# Shaping a minibinder against a bacterial VOC domain protein

A proline ends the target chain, offering a small nonpolar ring directly after a glutamate and an arginine. This tail belongs to a bacterial VOC domain-containing protein, and the site considered here also takes in helical, strand and loop residues.

Target sequence: MNLIAHVEIPVSDLERAMRFYASVFGVAFGEVATLHGSRMAHFPFEEGRDGASGALAEGDVYVPTLHGAIIYLNVADLDAVIARALGEGSEILFPKTPLGDGVFIAEIRDSEGNRIALQSACGERP

Starting minibinder, 90 residues: GIKFSEYEEYLEEMGVEAHRLYVYFDDGDEVEISAHMFEKKDGKKYFAVFIYYRTPDGDEYPSFDKYPAEEISKELLLQLAKEFRKRIKQ

Computed backbone of the complex, before any changes:
């Protein structure tokens, strides 16, 4: 069994973060959940698909940072995601870099100030 | 020299204008350029330009830069492909 079951991205302004992640990654959030004064916006999650579940989390313990654990988000088109992030005022913190086998990574600053990594699927051009 | 080049223009799912150029060189080198448009809050448009230089042995060299949208053309993208390849080969 894979060790990572769920990840939470700390946010200072949940609605701002939801707009950023929807715009940049094309994700649709459902209703905001509330637990002990914290608010959560869950990324779409489908059992049987690769990857862990995740959420944007707002609350006392959720402090955005450039220096925490680095979360890698799967993206189908890394170039498009980076371009959309730049349009939202983001910046590139680590340049697009090959890992081999057509896989690339990069890092951006999200709307909340977090360092977020991106990982492409295996190469998609013929 | 250049054996062949292909240029395409499209809109992504989110309505973002994109351009792609493939350049195939006589020695088997390939350069792919992707340009994806974004707009800053002041309304000014740019392209995020990604360049991938691939050798026949499978080595890959990426590059990234931003350009004002009015500067982007097939001719500029072709020039960028040639300049990046030249820089890497030196």
């Amino acid at each position: 069994m894979n060790l990572i079951a769920h990840v939470e991205i700390p946010v200072s302004d949940l609605e701002r973060a939801m707009r950023f992640y929807a715009s940049v990654f094309g994700v649709a959030f459902g209703e905001v959940a509330t637990l002990h004064g914290s608010r959560m916006a869950h990324f779409p999650f489908e059992e049987g698909r690769d990857g862990a579940s995740g959420a944007l989390a707002e609350g006392d313990v959720y402090v955005p940072t450039l220096h925490g654990a680095i979360i890698y988000l799967n993206v189908a088109d890394l170039d498009a995601v980076i371009a959309r992030a730049l349009g939202e005022g983001s910046e590139i913190l680590f340049p697009k870099t090959p890992l081999g086998d057509g896989v690339f990574i990069a890092e951006i600053r999200d709307s909340e100030g977090n360092r977020i990594a991106l990982q492409s699927a295996c190469g998609e051009r013929p | 020299g250049i054996k062949f080049s292909e240029y395409e223009e499209y809109l992504e799912e989110m309505g973002v204008e994109a351009h792609r150029l493939y350049v195939y060189f006589d020695d088997g080198d390939e350069v792919e350029i992707s340009a994806h448009m974004f707009e800053k809050k002041d309304g000014k448009k740019y392209f995020a330009v990604f360049i991938y230089y691939r050798t026949p042995d499978g080595d890959e060299y990426p590059s990234f830069d931003k350009y004002p949208a009015e500067e982007i053309s097939k001719e500029l993208l072709l020039q960028l492909a040639k300049e990046f390849r030249k820089r890497i080969k030196q």

All structures and binding outcomes here are computed predictions, not experimental measurements. Each round makes replacements in the binder and is compared with the best design so far.

## Round 1: A48D

Binder Ala48 lies in strand 4, with no assignable contacts because the starting design has no reliable pose. Aspartate is predicted to weaken binding. It adds a charge, but the pose stays uncertain and the cause cannot be traced.

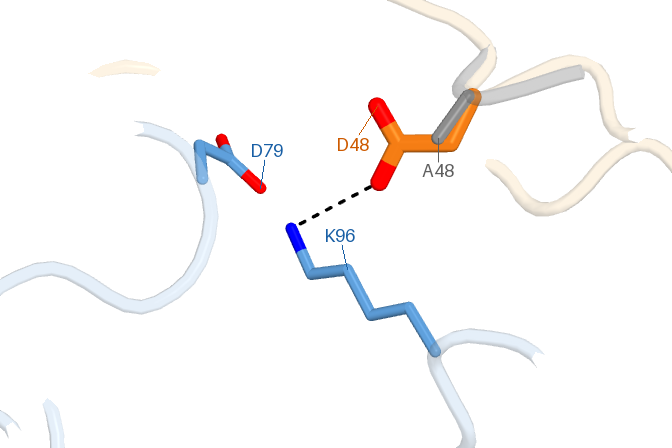
A48D near target Asp79 and Lys96, with the old binder laid onto the new pose (old side chain gray, new one orange, target residues blue). Each close-up shows one of several predicted models, with close polar atoms joined by dashes; the description keeps to bonds found in a majority of the models.

## Round 2: Y22F+F64Y

Binder Tyr22 in strand 2 loses a hydroxyl and Phe64 in strand 5 gains one; neither has known partners. The pair is predicted to weaken binding. No dependable pose emerges, and their effects cannot be separated.

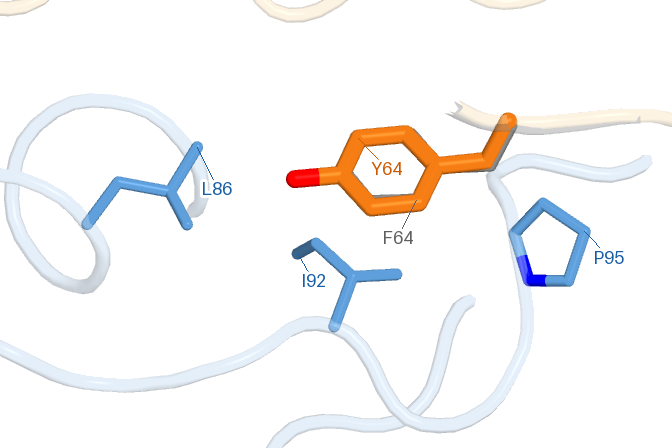
F64Y near target Leu86, Ile92 and Pro95, with the old binder laid onto the new pose.

## Round 3: E8H

Histidine replaces binder Glu8, a strand 1 acid with undefined contacts. Predicted binding weakens, and the still unsettled pose offers no explanation.

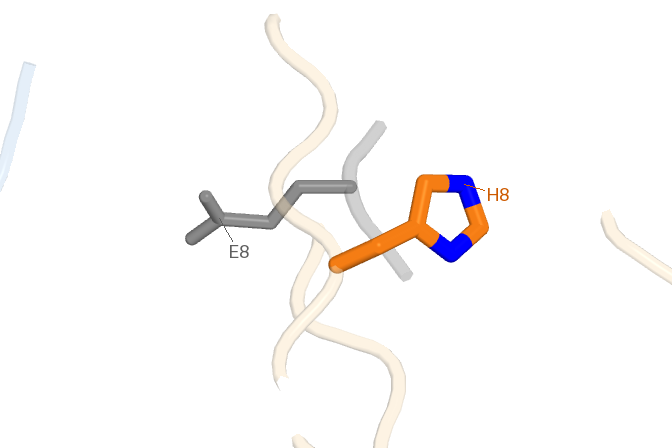
E8H, with the old binder laid onto the new pose and no target residue near enough to draw.

## Round 4: M14I

Binder Met14, a flexible loop residue without established partners, becomes a branched isoleucine. This is predicted to weaken binding. The docking remains too uncertain to say why.

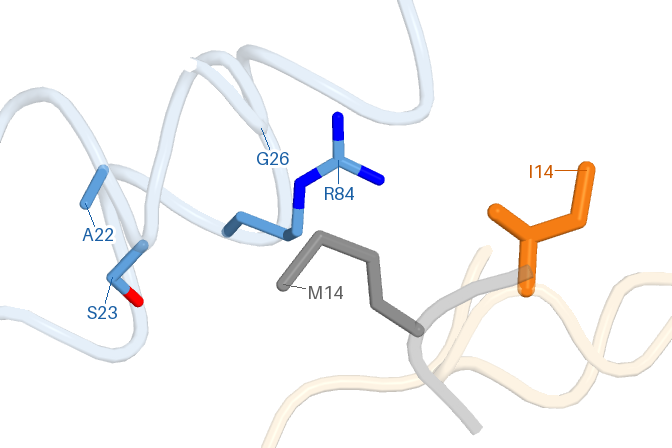
M14I near target Ala22, Ser23, Gly26 and Arg84.

## Round 5: F38W

In strand 3, binder Phe38, its contacts likewise unknown, grows into tryptophan. Weaker binding is predicted. The larger ring does not settle the pose.

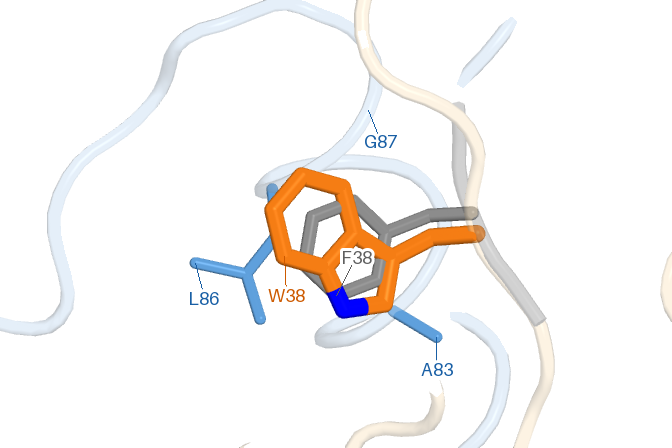
F38W near target Ala83, Leu86 and Gly87.

## Round 6: H36P+E39L

Binder His36 and Glu39 share strand 3, and neither has assigned partners. Together, the replacements are predicted to weaken binding, again without a trustworthy pose. Proline lacks the backbone NH used in strand pairing and may disturb the sheet, though leucine could also contribute.

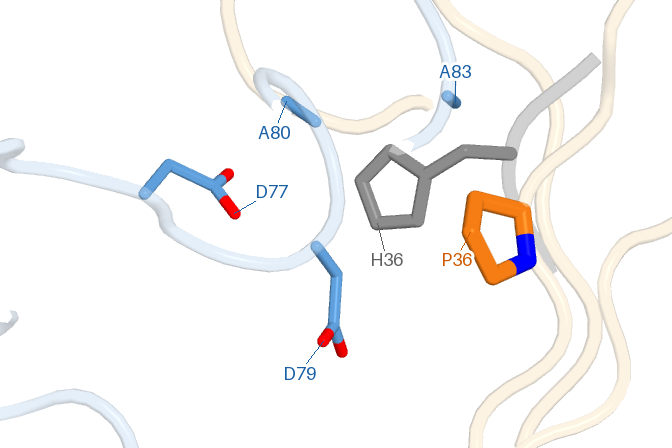
H36P near target Asp77, Asp79, Ala80 and Ala83.

## Round 7: Y22W+P56A

Binder Tyr22 in strand 2 becomes tryptophan, and Pro56 in a loop becomes alanine; neither has defined contacts beforehand. The pair is predicted to strengthen binding greatly and is carried forward.

A credible pose appears, with Trp22 resting against the target's terminal Pro126, while Ala56 makes no lasting contact. A broad aromatic face suits a proline ring and may anchor the tail. Alanine could also help by relaxing its loop, so neither replacement earns sole credit.

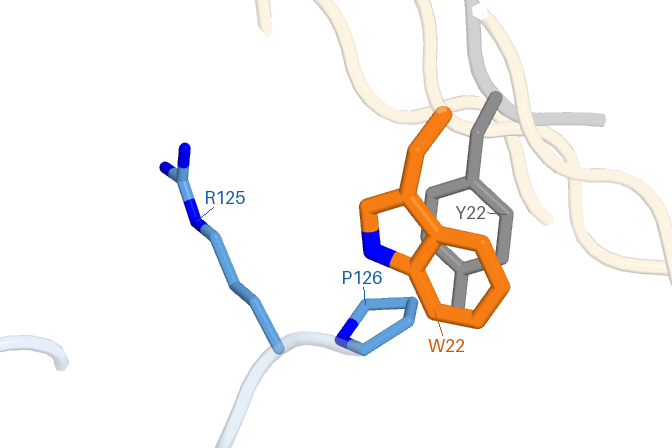
Y22W near target Arg125 and Pro126.

## Round 8: F64V

Binder Phe64 now lies against target Leu86 and Ile92. Valine here is predicted to weaken binding. It keeps Ile92 but loses Leu86, probably because it is too short to span this hydrophobic patch.

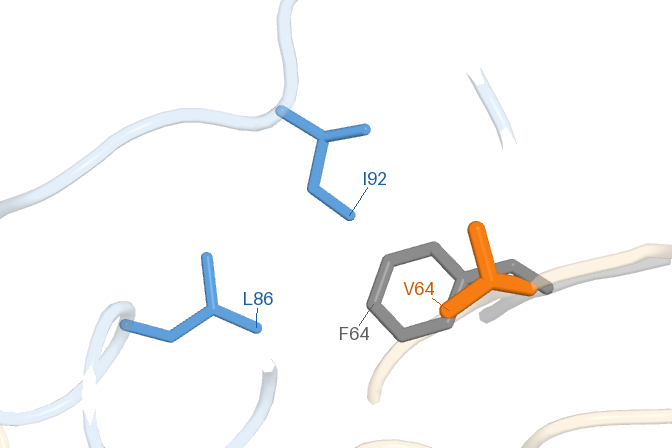
F64V near target Leu86 and Ile92.

## Round 9: Y52H

Binder Tyr52, in strand 4, touches target Pro98 and Phe104. With histidine, predicted binding strengthens sharply, and this becomes the best design so far.

His52 retains only Phe104. Elsewhere, binder Glu6 gains contact with target Pro126, and binder Val16 with target Arg84. The smaller ring may let the binder seat better overall, since the local contacts alone do not explain the gain.

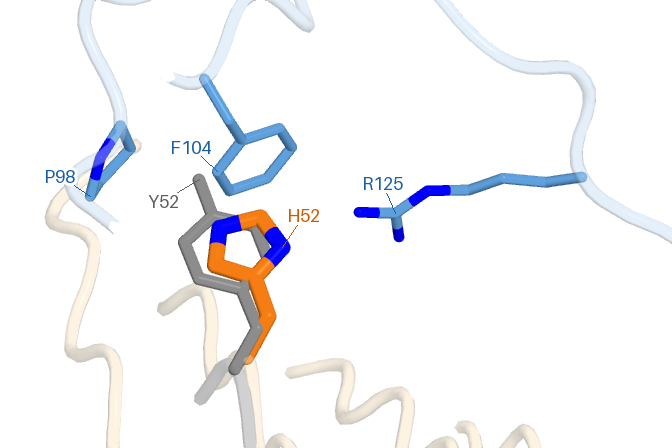
Y52H near target Pro98, Phe104 and Arg125.

## Round 10: E6Y

Binder Glu6, in strand 1, leans on target Pro126. Tyrosine is predicted to weaken binding severely.

Tyr6 finds no steady partner. Binder Glu12 loses its salt bridge to target Arg84, and binder Met14 shifts from target Gly26 to Phe25. New contacts from binder Phe38 and Phe50 do not compensate. The bulky ring may fit poorly here, so being near a proline is not reason enough for an aromatic.

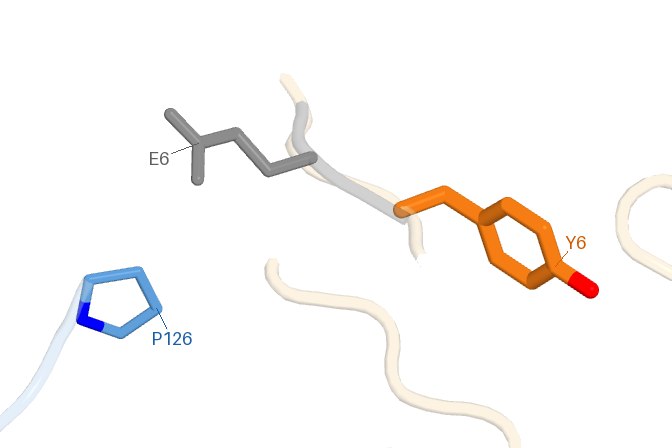
E6Y near target Pro126.

## Round 11: R20K+H36V

Binder Arg20, in strand 2, grazes target Asp77, while binder His36 covers target Asp79, Ala80 and Ala83. The two replacements are predicted to weaken binding markedly.

Lys20 has no stable contact, and Val36 keeps only the alanines. Both side chains are shorter and lose an acidic partner, so either could account for the decline.

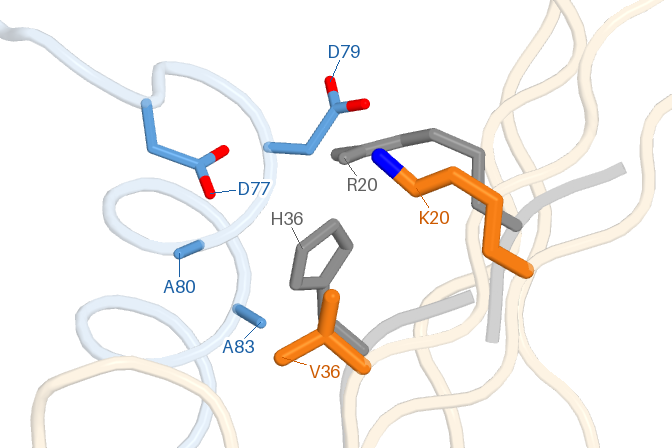
H36V and R20K near target Asp77, Asp79, Ala80 and Ala83.

## Round 12: H36V+P62V

Valine replaces both binder His36, on that same target helix, and binder Pro62, which meets target Pro98 from strand 5. Much weaker binding is predicted.

Val62 keeps Pro98, but Val36 loses Ala80. Binder Glu32 approaches the like-charged target Asp79, the Glu12 salt bridge breaks, and contacts around the target's tail rearrange. Both variants containing Val36 fare badly, suggesting that histidine covers the helix better, although H36V is never tested alone.

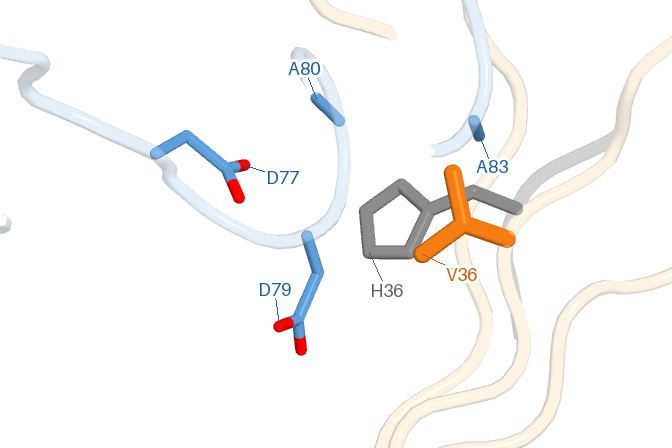
H36V near target Asp77, Asp79, Ala80 and Ala83.

## Round 13: E60K+F64L

In strand 5, binder Glu60 touches target Pro98, and binder Phe64 spans target Leu86 and Ile92. This combination is predicted to weaken binding substantially.

The pose shifts. Lys60 loses its contact, and Leu64 only brushes target Ile82, Leu86 and Ile92. Binder His52 leaves target Phe104, and binder Glu30 loses its salt bridge to target Arg125. As with valine, a smaller residue at 64 may underfill the patch, but the charge reversal could matter too.

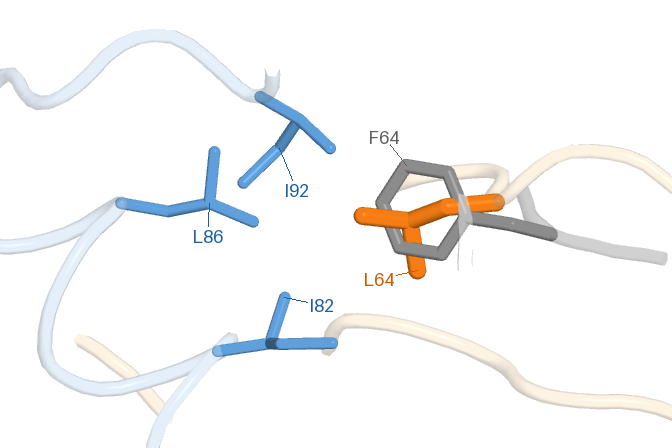
F64L near target Ile82, Leu86 and Ile92.

## Round 14: K41P

Binder Lys41 sits in a loop without a consistent target partner. Proline is predicted to weaken binding.

Pro41 just reaches target Gly87. Meanwhile the Glu12 salt bridge disappears, binder Glu13 nears the like-charged target Asp77, and binder Tyr7 and Tyr24 meet target Pro126 in place of Glu6. A stiffer loop may disturb distant contacts.

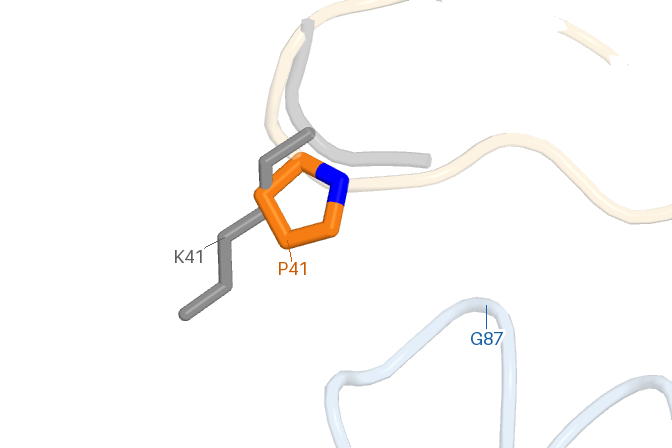
K41P near target Gly87.

## Round 15: Y24F

Binder Tyr24, in strand 2, skims target Arg125 and Pro126. Removing its hydroxyl leaves predicted binding about the same, and tyrosine stays. Phe24 settles against Pro126, suggesting that the hydroxyl matters little.

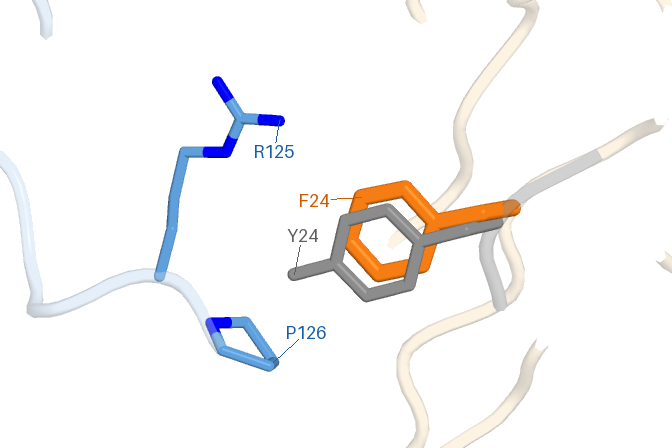
Y24F near target Arg125 and Pro126.

## Round 16: F50K

From strand 4, binder Phe50 presses on target Asp79 and Ile82. Lysine is predicted to weaken binding drastically. The design no longer docks reliably. Although lysine could in principle pair with the aspartate, this spot probably needs the ring's nonpolar bulk.

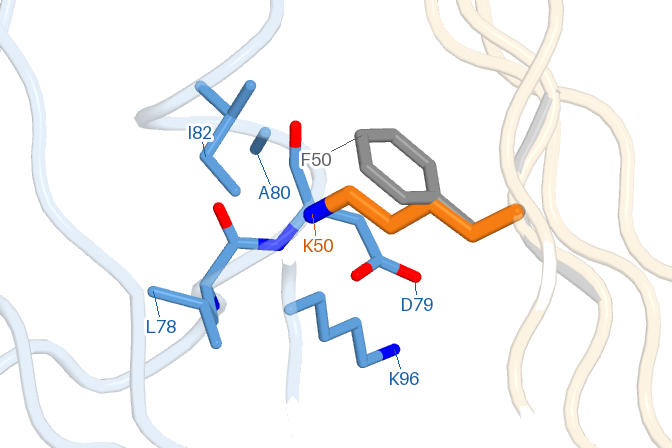
F50K laid onto the earlier design's pose, near target Leu78, Asp79, Ala80, Ile82 and Lys96.

## Round 17: E12D

Binder Glu12, in strand 1, forms a salt bridge with target Arg84 and touches Ala80, but also lies near the target's negative Asp77. Aspartate is predicted to strengthen binding and is kept.

Asp12 holds the salt bridge while withdrawing from Ala80 and Asp77, and binder Glu13 now pairs with Arg84 too. The shorter acid probably preserves the attraction with less repulsion.

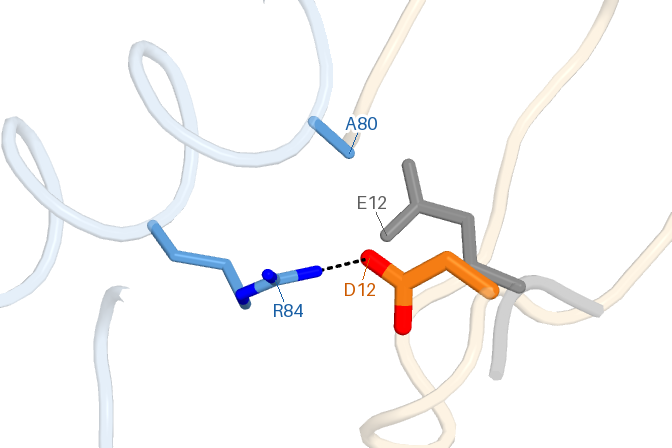
E12D near target Ala80 and Arg84.

## Round 18: E6D

Binder Glu6, still against target Pro126, is shortened to aspartate. Predicted binding is essentially unchanged, so glutamate remains. Asp6 keeps the contact, suggesting that either acid fits.

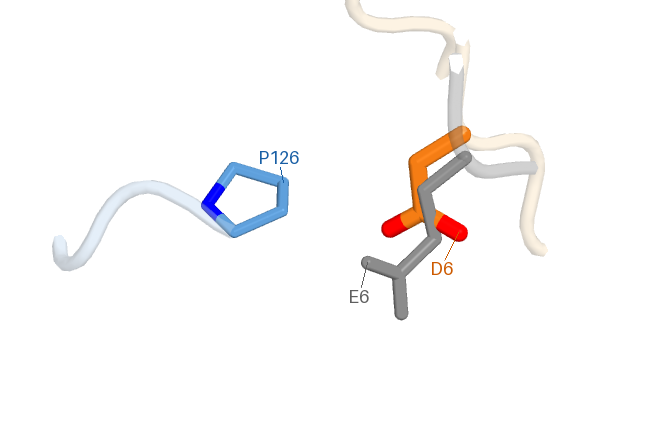
E6D near target Pro126.

## The resulting design

The best design overall carries E12D+Y22W+Y52H+P56A. It has a confidently modelled interface and is predicted to bind far more strongly than the start.

Final sequence: GIKFSEYEEYLDEMGVEAHRLWVYFDDGDEVEISAHMFEKKDGKKYFAVFIHYRTADGDEYPSFDKYPAEEISKELLLQLAKEFRKRIKQ

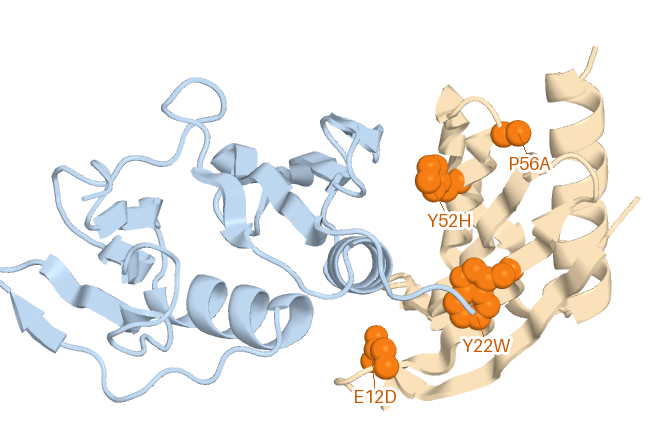
The final complex, with the target pale blue, the binder pale orange and side chains that differ from the start as orange spheres.

## What this target wants

The predictions favor rings against the target's nonpolar surfaces: binder Phe50 on Ile82 and neighbouring Asp79 and Lys96, Phe64 across Leu86 and Ile92, and the compact His52 on Phe104. Binder His36 covers target Asp79, Ala80 and Ala83, while binder Glu60 and Pro62 meet target Pro98. At the target's tail, Pro126 receives binder Phe4, Glu6 and Trp22, the last favored in combination with Ala56.

Around this packing, the models favor complementary charges. Binder Asp12 and Glu13 pair with target Arg84, binder Arg20 with target Asp77, and binder Glu30 with target Arg125. Position 12 does best with the short acid, whereas position 6 accepts either.

The predictions argue against lysine at binder position 50, smaller aliphatic residues at 64, tyrosine at 6, proline at 41, acids crowding target Asp77 and, less certainly, valine at 36.